# Mutating a minibinder against an EVE domain-containing protein

The target is an EVE domain-containing protein from Pseudomonadota.

Target sequence: MKVSFWKLSQGTKEFSYAEILESIASGVVYVHKSTKAKGRSESAQGEDFVNAPIGDYFYLTHGNQGIYCIGQFTGPADIFSKHGHGWVERPFKFICAGVTRGAYDGEHKWWSPMDNSTFIKVPEAELKMFEDEILIPHFDLKLKKFGVKTKA

Starting binder: RILRLQELPNDPEEKGEDAPVHIVAIELDEDGDPIKAYIIEKPSDVKELGINLDDPGLPIDAKDEEEKEKIKKKLEKLLKELEEQ

Predicted complex (target, then binder):
């Protein structure tokens, strides 16, 4: 099965740093069900979060402030979220922590930390850029580790 | 139990050498794949996870004694901070 990578941001207005740590410790991440579609997207980001396949990967940010970890979804969405009404939660497996405290210095993409998006898939055409700007500098990893091949 | 220790990135508002330390212990299976993660929140977590302070679980492919020393120092700093709470 082909897997995708997503940016998942838990915003600084809704989540404290302590709540990010708690999210990691409990193995659960969150998106508000009403998070609007971005640009010309036909689906809300909350709907994308619900529909993302089990086994897909995400990298977790705290707003646009930091890149913290890579996780992998292990189960379906649950609308009875511990973060409160309107929030959808999903269980995940913690893969690795970020290896640097350095700021993101790549190009602005909807899936980058500098964008205000909450949950955005990295398009297949941009996976090489994602590897170069996120995976390698912030995680010391390549897409091959996840069974994802890049075109030469 | 095979564990790999990593430092989690800090709160960006807390910078410098006095920033709080956060360490995750990642349980690995026999193939080296992550199974579960634990955030060290209390000194008893170290004992309960079986973490050896003289030889903390390091990445399997870690050749760099500098990396080993860095995580050991961070773990020692974390434990000192937790005892002072």
């Amino acid at each position: 099965m082909k897997v995708s990578f997503w940016k998942l941001s838990q915003g600084t207005k809704e989540f404290s740093y302590a709540e990010i740590l708690e999210s990691i410790a409990s193995g659960v991440v969150y998106v508000h069900k009403s998070t609007k579609a971005k640009g010309r997207s036909e689906s809300a980001q909350g709907e994308d979060f619900v529909n993302a396949p089990i086994g897909d990967y995400f990298y977790l940010t705290h707003g646009n402030q930091g890149i913290y970890c890579i996780g992998q979804f292990t189960g379906p969405a649950d609308i009875f979220s511990k973060h409160g009404h309107g929030w959808v939660e999903r269980p995940f497996k913690f893969i690795c922590a970020g290896v640097t405290r350095g700021a993101y210095d790549g190009e602005h993409k909807w899936w980058s930390p500098m964008d205000n998006s909450t949950f955005i898939k990295v398009p297949e055409a941009e996976l090489k850029m994602f590897e170069d700007e996120i995976l390698i500098p912030h995680f010391d990893l390549k897409l091959k580790k996840f069974g994802v091949k890049t075109k030469a | 139990r095979i564990l790999r220790l990593q430092e989690l990135p800090n709160d960006p508002e807390e910078k410098g050498e006095d920033a709080p330390v956060h360490i995750v212990a990642i349980e690995l299976d026999e193939d080296g794949d992550p199974i579960k993660a634990y955030i060290i929140e209390k000194p008893s977590d170290v004992k309960e996870l079986g973490i050896n302070l003289d030889d903390p679980g390091l990445p399997i492919d870690a050749k760099d004694e500098e990396e080993k020393e860095k995580i050991k120092k961070k773990l020692e700093k974390l434990l000192k901070e937790l005892e002072e709470q």

Every structure and effect described here comes from computational prediction rather than measurement.

## Step 1: D11P+K15T+G57N

In the binder's loops, Asp11 rests against target Tyr17, while Lys15 and Gly57 make no lasting contact. Does D11P+K15T+G57N improve binding?

Prediction: No, it's roughly neutral. Pro11 keeps the Tyr17 contact. Binder Arg4 gains a hydrogen bond to target Ile95's backbone and binder Leu8 reaches target Ile24, but binder Asn10 loses its backbone hydrogen bond to target Tyr68. These changes may cancel, and the starting design remains the incumbent, the best so far.

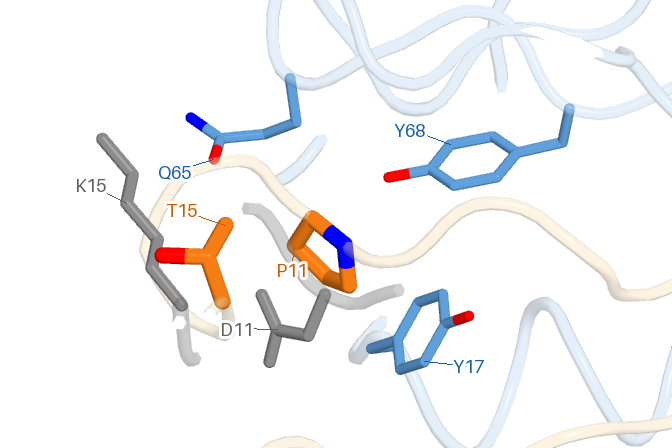
D11P+K15T near target Tyr17, Gln65 and Tyr68, with old side chains gray, new ones orange and target residues blue. Throughout, dashed lines are the polar contacts of just the one model drawn; the discussion ignores those that don't recur across predictions.

## Step 2: D11P+K15T

The same Asp11 and Lys15 mutations now come without G57N. Gain, loss or no change?

Prediction: Essentially no change. Pro11 again meets target Tyr17, with the same shifts at binder Leu8 and Asn10, and binder Lys70 nears the similarly charged target Arg101. G57N apparently matters little. The incumbent stays.

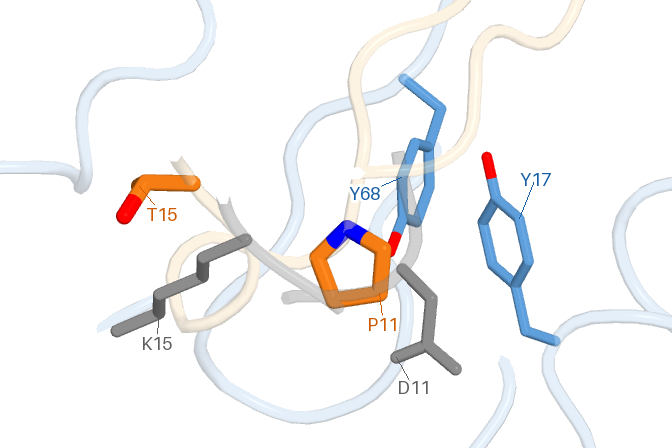
D11P+K15T beside target Tyr17 and Tyr68.

## Step 3: R4E+A37D

Binder Arg4, in the first strand, has no stable contact; Ala37, in the third, touches target Phe94. Does R4E+A37D tighten or loosen the modelled complex?

Prediction: It loosens it greatly, leaving no reliable binding geometry. Pressing a carboxylate against an aromatic ring probably strips away water without compensation, though R4E may contribute.

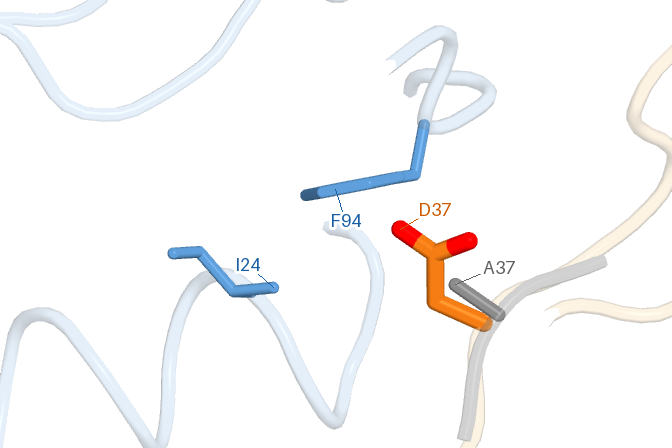
A37D overlaid on the incumbent's pose, near target Ile24 and Phe94.

## Step 4: P9I+N10A

Binder loop residue Pro9 lies against target Tyr68 and Gly98, and its backbone hydrogen-bonds to target Tyr17. Asn10's backbone bonds to target Tyr68. What does P9I+N10A do to the strength of the complex?

Prediction: Weakens it. Ile9 keeps the hydrogen bond and meets target Gly66, Tyr68 and Arg101, leaving Gly98. Ala10 loses its bond and only grazes target Tyr17 and Arg101. Proline's rigid ring may shape this loop better.

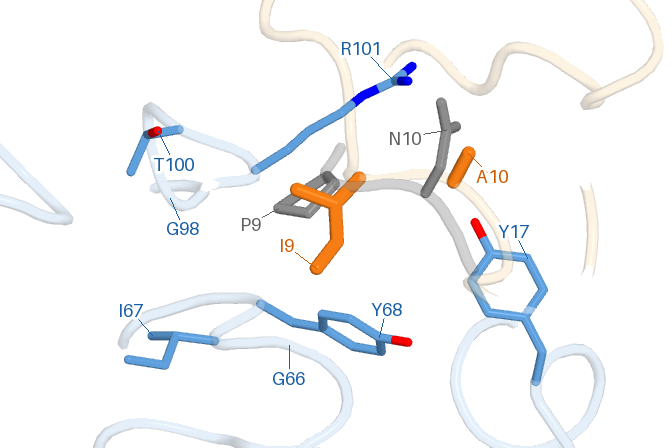
P9I+N10A among target Tyr17, Gly66, Tyr68, Gly98 and Arg101.

## Step 5: D11E+H22D+I35V

Binder Asp11 and His22, both in loops, touch target Tyr17, and His22 also meets target Leu21. Binder Ile35 brushes target Lys93. Does D11E+H22D+I35V show enhanced affinity over the incumbent?

Prediction: No, sharply diminished, with no dependable placement. One plausible cause is swapping histidine's ring for a charge beside a hydrophobic helix face.

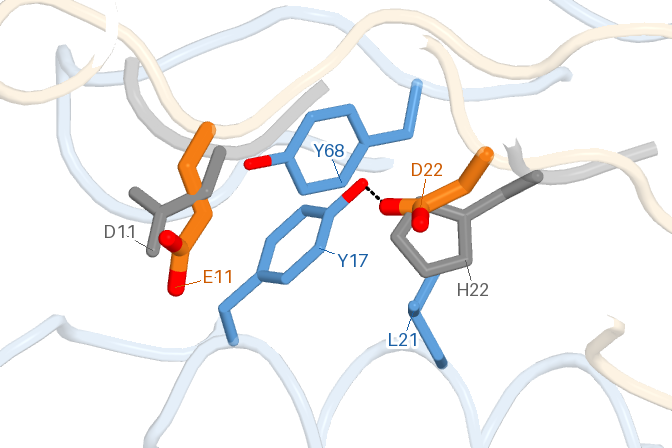
H22D+D11E near target Tyr17, Leu21 and Tyr68.

## Step 6: I26A+I39F

On the binder's strands, Ile26 contacts target Phe94, and Ile39 meets the target helix at Leu21, Ile24 and Ala25. Should I26A+I39F be avoided?

Prediction: Yes, binding drops steeply, and the pose becomes uncertain. Alanine may leave a gap, while phenylalanine may crowd the helix.

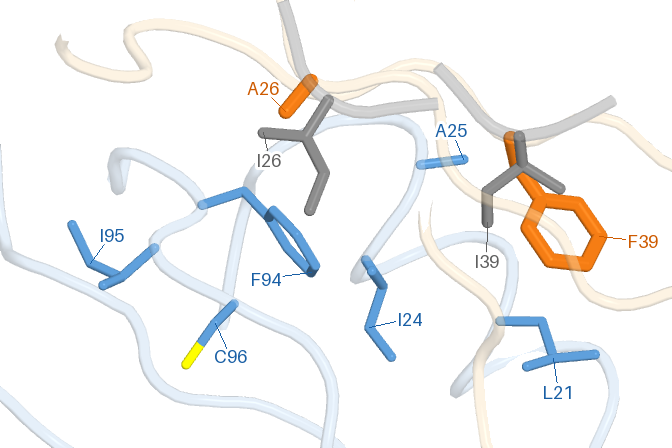
I39F+I26A with target Leu21, Ile24, Ala25 and Phe94.

## Step 7: H22N+A37E

Binder His22 leans on target Tyr17 and Leu21, and binder Ala37 on target Phe94. Does H22N+A37E improve binding?

Prediction: No, it makes binding far worse, and no convincing complex emerges. As in step 3, an acid faces target Phe94, suggesting that this patch dislikes charge. Losing the histidine ring could also hurt.

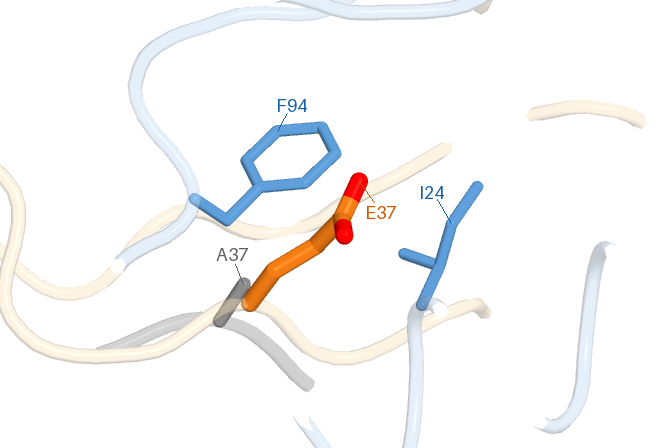
A37E overlaid on the incumbent's pose, beside target Ile24 and Phe94.

## Step 8: Q6R+I39L

Gln6, in the binder's first strand, sits against target Ala97 and hydrogen-bonds to its backbone. Binder Ile39 touches the target helix. Gain, loss or no change from Q6R+I39L?

Prediction: A large loss, with no trustworthy pose. Arginine may fail to reproduce glutamine's hydrogen bond, and leucine branches differently from isoleucine, so either could spoil the fit.

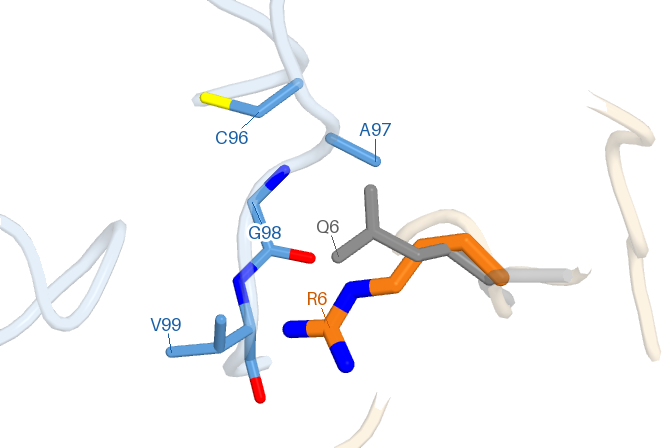
Q6R alongside target Cys96, Ala97, Gly98 and Val99.

## Step 9: N10D+D11N+H22D

Binder Asn10 bonds through its backbone to target Tyr68, while binder Asp11 and His22 contact target Tyr17. Does N10D+D11N+H22D tighten or loosen the modelled complex?

Prediction: It loosens it severely, and the docking is unreliable. Every variant lacking His22 has fared badly, which hints that its ring matters, although it never changes alone.

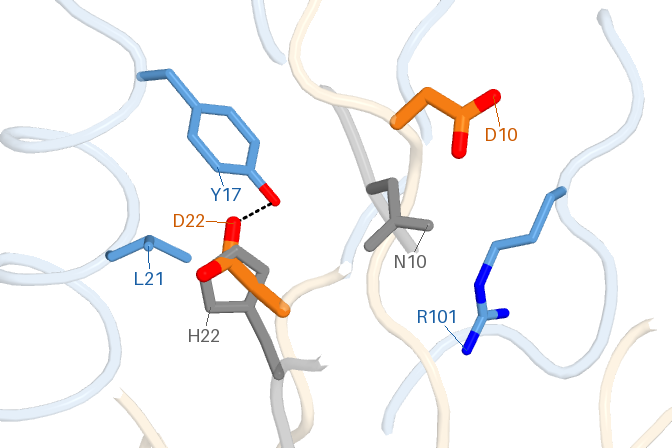
N10D+H22D near target Tyr17, Leu21 and Arg101.

## Step 10: D11P+P59I

Binder Asp11 touches target Tyr17; Pro59, in the binder's fourth strand, has no regular target contact. What does D11P+P59I do to the strength of the complex?

Prediction: Strengthens it, and this variant becomes the incumbent. Pro11 stays on Tyr17. Binder Arg4 bonds to target Ile95's backbone, and binder Leu8 and Pro34 reach target Ile24 and Lys93, respectively. Binder Asn10, His22 and Ile39 let go of target Tyr68, Leu21 and Ala25, respectively.

Ile59 makes no lasting contact. Since D11P appeared in neutral variants, isoleucine may help indirectly, by suiting a strand better than proline, but P59I is never tested alone.

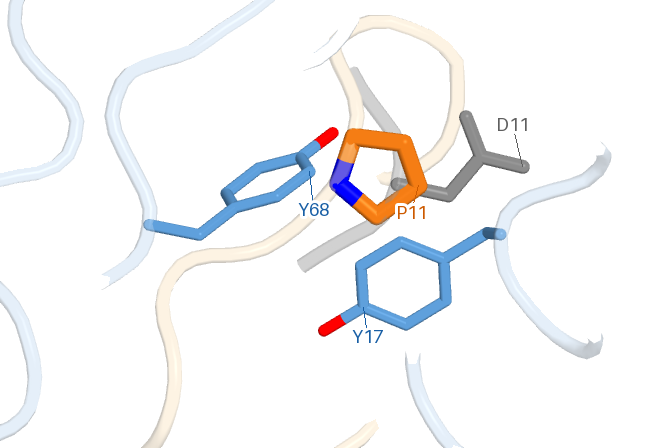
D11P beside target Tyr17 and Tyr68.

## Step 11: L8E+N10D

In the new incumbent, loop residue Leu8 nestles against target Ile24, Tyr68 and Phe94, and binder Asn10 hydrogen-bonds to target Arg101. Does L8E+N10D show enhanced affinity?

Prediction: No, greatly diminished, without a credible pose. Aspartate might pair with the arginine, but burying glutamate among hydrophobic side chains probably costs more.

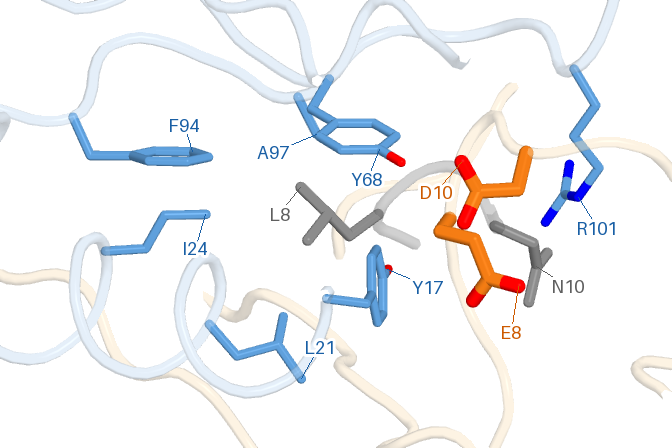
L8E+N10D overlaid on the incumbent's pose, near target Ile24, Tyr68, Phe94 and Arg101.

## Step 12: Q6L+N10Y+A37S

Binder Gln6 and Asn10 hydrogen-bond to target Ala97 and Arg101, respectively, and binder Ala37 touches target Phe94. Should Q6L+N10Y+A37S be avoided?

Prediction: Yes, binding falls sharply, and the arrangement is uncertain. Leucine's side chain cannot hydrogen-bond, tyrosine adds bulk, and serine brings polarity to a greasy patch. Any could be responsible.

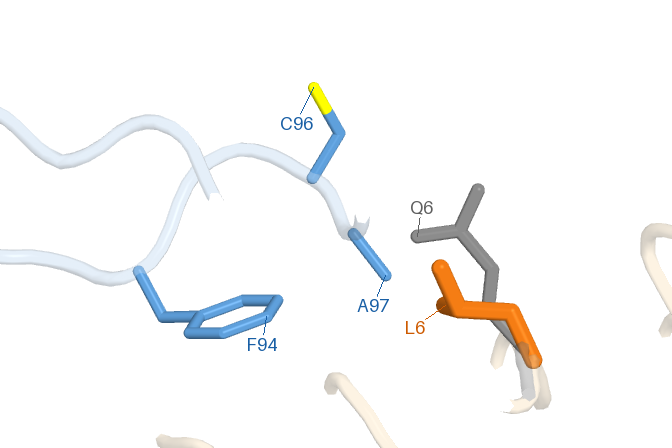
Q6L overlaid on the incumbent's pose, with target Phe94, Cys96 and Ala97.

## Step 13: P9Y+P11Y+P12L

Along the binder loop, Pro9 meets target Tyr17, Tyr68 and Gly98, Pro11 meets target Tyr17, and Pro12 meets target Gln65. Does P9Y+P11Y+P12L improve binding?

Prediction: No, it makes binding much worse, with no settled pose. Replacing these prolines likely frees the backbone while adding bulk that is hard to accommodate.

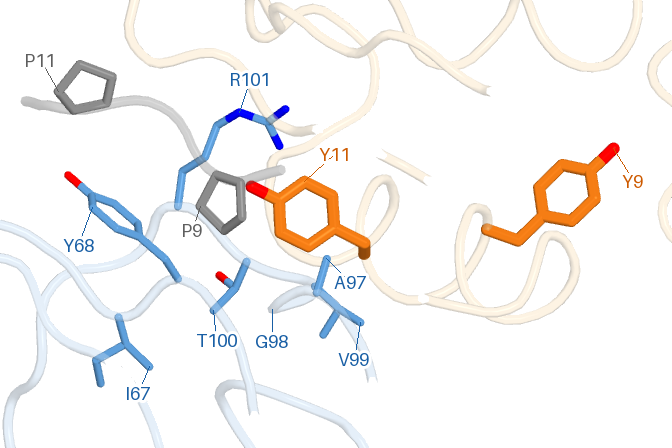
P9Y+P11Y overlaid on the incumbent's pose, near target Tyr68, Gly98 and Arg101.

## Step 14: E7R+K15T+K72E

Glu7, in the binder's first strand, forms a salt bridge with target Arg101. Binder Lys15 and the helical Lys72 have no persistent contact. Gain, loss or no change from E7R+K15T+K72E?

Prediction: Gain, and all three mutations pass into the new incumbent. Arg7 now puts a positive charge near Arg101, while Thr15 and Glu72 remain off the interface. The contacts don't explain the improvement, and no one mutation can claim it.

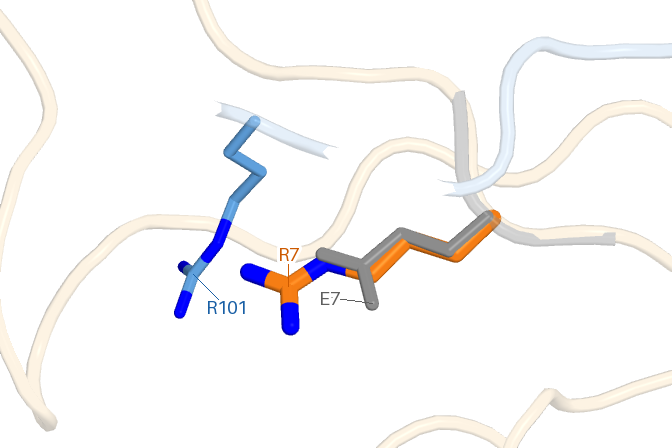
E7R next to target Arg101.

## Step 15: L8Y+G16D

Binder Leu8 rests on target Ile24 and Phe94, and binder loop residue Gly16 skims target Arg101. Does L8Y+G16D tighten or loosen the modelled complex?

Prediction: It loosens it drastically, leaving the placement in doubt. Tyrosine may be too large for leucine's niche, and losing glycine may strain the loop.

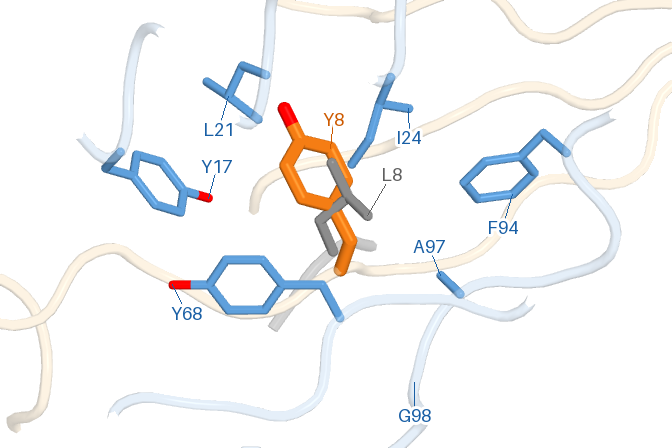
L8Y among target Tyr17, Leu21, Ile24, Tyr68 and Phe94.

## Step 16: R7D+P11I

Binder Arg7 lies near target Arg101, and binder Pro11 against target Tyr17. What does R7D+P11I do to the strength of the complex?

Prediction: Weakens it greatly, with no reliable pose, despite offering Arg101 an opposite charge. Aspartate is a poor strand former, and isoleucine may reshape the loop; the effects cannot be separated.

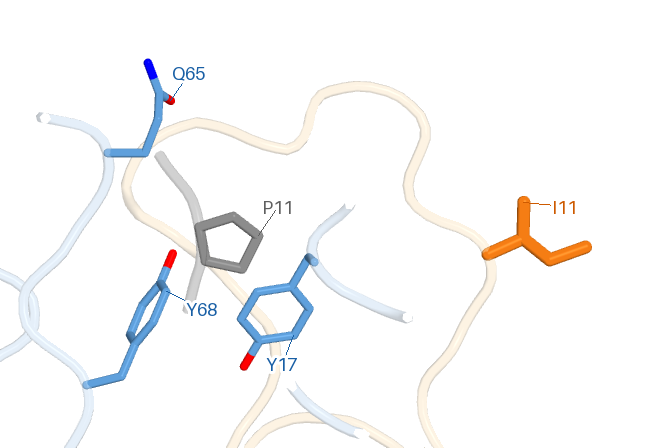
P11I overlaid on the incumbent's pose, near target Tyr17, Gln65 and Tyr68.

## Step 17: L8I+P9L+I39Y

Binder Leu8 touches target Ile24 and Phe94; binder Pro9 meets target Tyr17, Tyr68 and Gly98; binder Ile39 spans target Leu21, Ile24 and Ala25. Does L8I+P9L+I39Y show enhanced affinity over the incumbent?

Prediction: No, greatly diminished. Ile8 exchanges target Phe94 for Leu21. Leu9 keeps the backbone bond and the Tyr68 contact but trades target Gly98 for Thr100 and Arg101. Tyr39 retains only target Ala25. Shape, beyond hydrophobicity, seems to matter here.

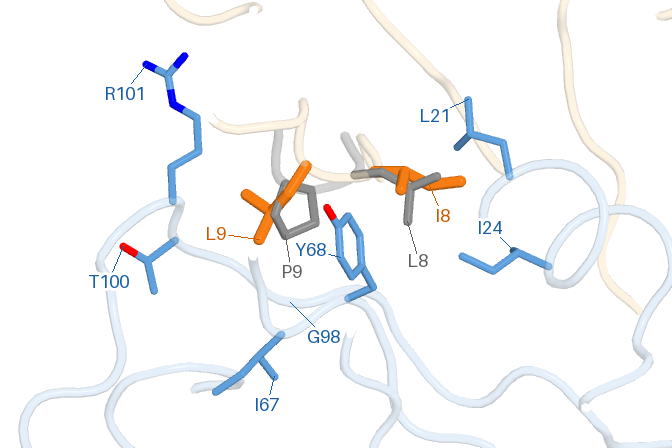
P9L+L8I with target Leu21, Ile24, Tyr68, Thr100 and Arg101.

## Step 18: R4F+P34L

Binder Arg4 hydrogen-bonds to target Ile95's backbone, and binder loop residue Pro34 lies on target Lys93 and Ile95. Should R4F+P34L be avoided?

Prediction: Yes, binding drops heavily, and no clear pose survives. Phenylalanine lacks arginine's hydrogen-bond donors, and leucine may disturb the loop against this target strand.

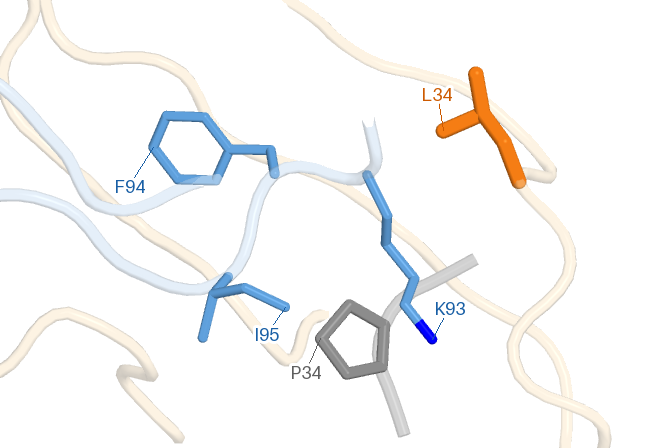
P34L overlaid on the incumbent's pose, beside target Lys93, Phe94 and Ile95.

## Step 19: Q6I+V24I+I39L

Binder Gln6 bonds to target Ala97, binder strand residue Val24 touches target Phe94, and binder Ile39 meets the target helix. Does Q6I+V24I+I39L improve binding?

Prediction: No, it makes binding far worse, with no dependable geometry. Losing glutamine's amide is a recurring suspect, though even modest shape changes at positions 24 and 39 could disrupt close packing.

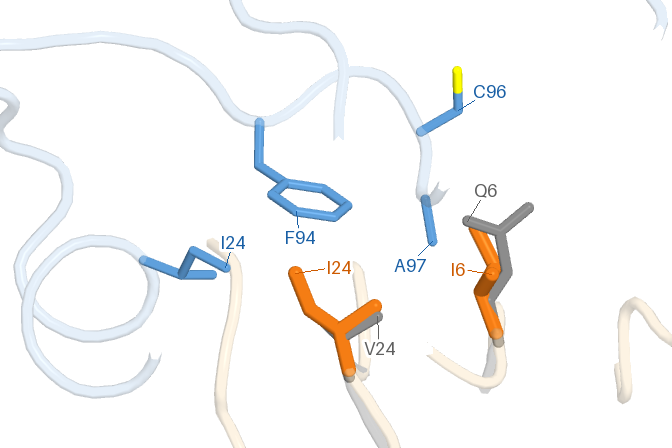
Q6I+V24I overlaid on the incumbent's pose, near target Ile24, Phe94 and Ala97.

## What this target wants from a binder

The best design is the incumbent from step 14, carrying E7R+D11P+K15T+P59I+K72E. Its interface is confidently modelled, and it is predicted to bind far better than the start.

Final binder: RILRLQRLPNPPEETGEDAPVHIVAIELDEDGDPIKAYIIEKPSDVKELGINLDDPGLIIDAKDEEEKEKIEKKLEKLLKELEEQ

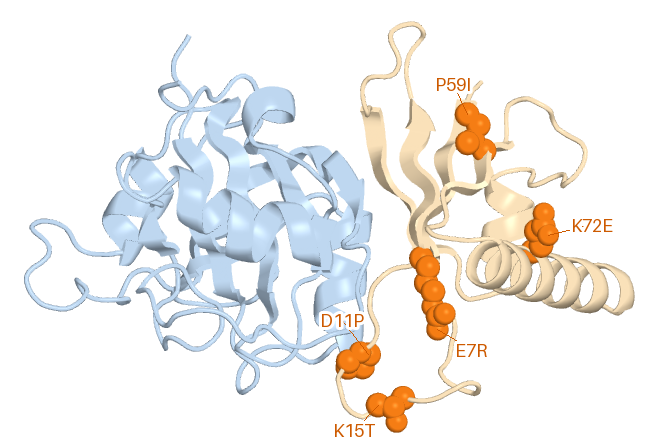
The whole final complex, with the target pale blue, the binder pale orange and side chains that differ from the start as orange spheres.

The predictions favor compact nonpolar side chains around target Phe94, supplied by binder Leu8, Val24, Ile26 and Ala37, with binder Ile39 against the helix at target Leu21, Ile24 and Ala25. Along the target backbone, they favor hydrogen-bonding side chains: binder Arg4 for Ile95 and binder Gln6 for Ala97.

They also favor rings in the binder's loops: Pro9 against target Tyr68 and Gly98, Pro11 and His22 against target Tyr17, Pro12 against target Gln65, and Pro34 against target Lys93 and Ile95. A salt bridge to target Arg101 appears dispensable.

The predictions argue against acids at binder positions 8, 22 and 37, aromatic bulk at 8, 9 and 39, and replacing Gln6 or Pro9. Because mutations always come in groups, these preferences are inferences from recurring patterns.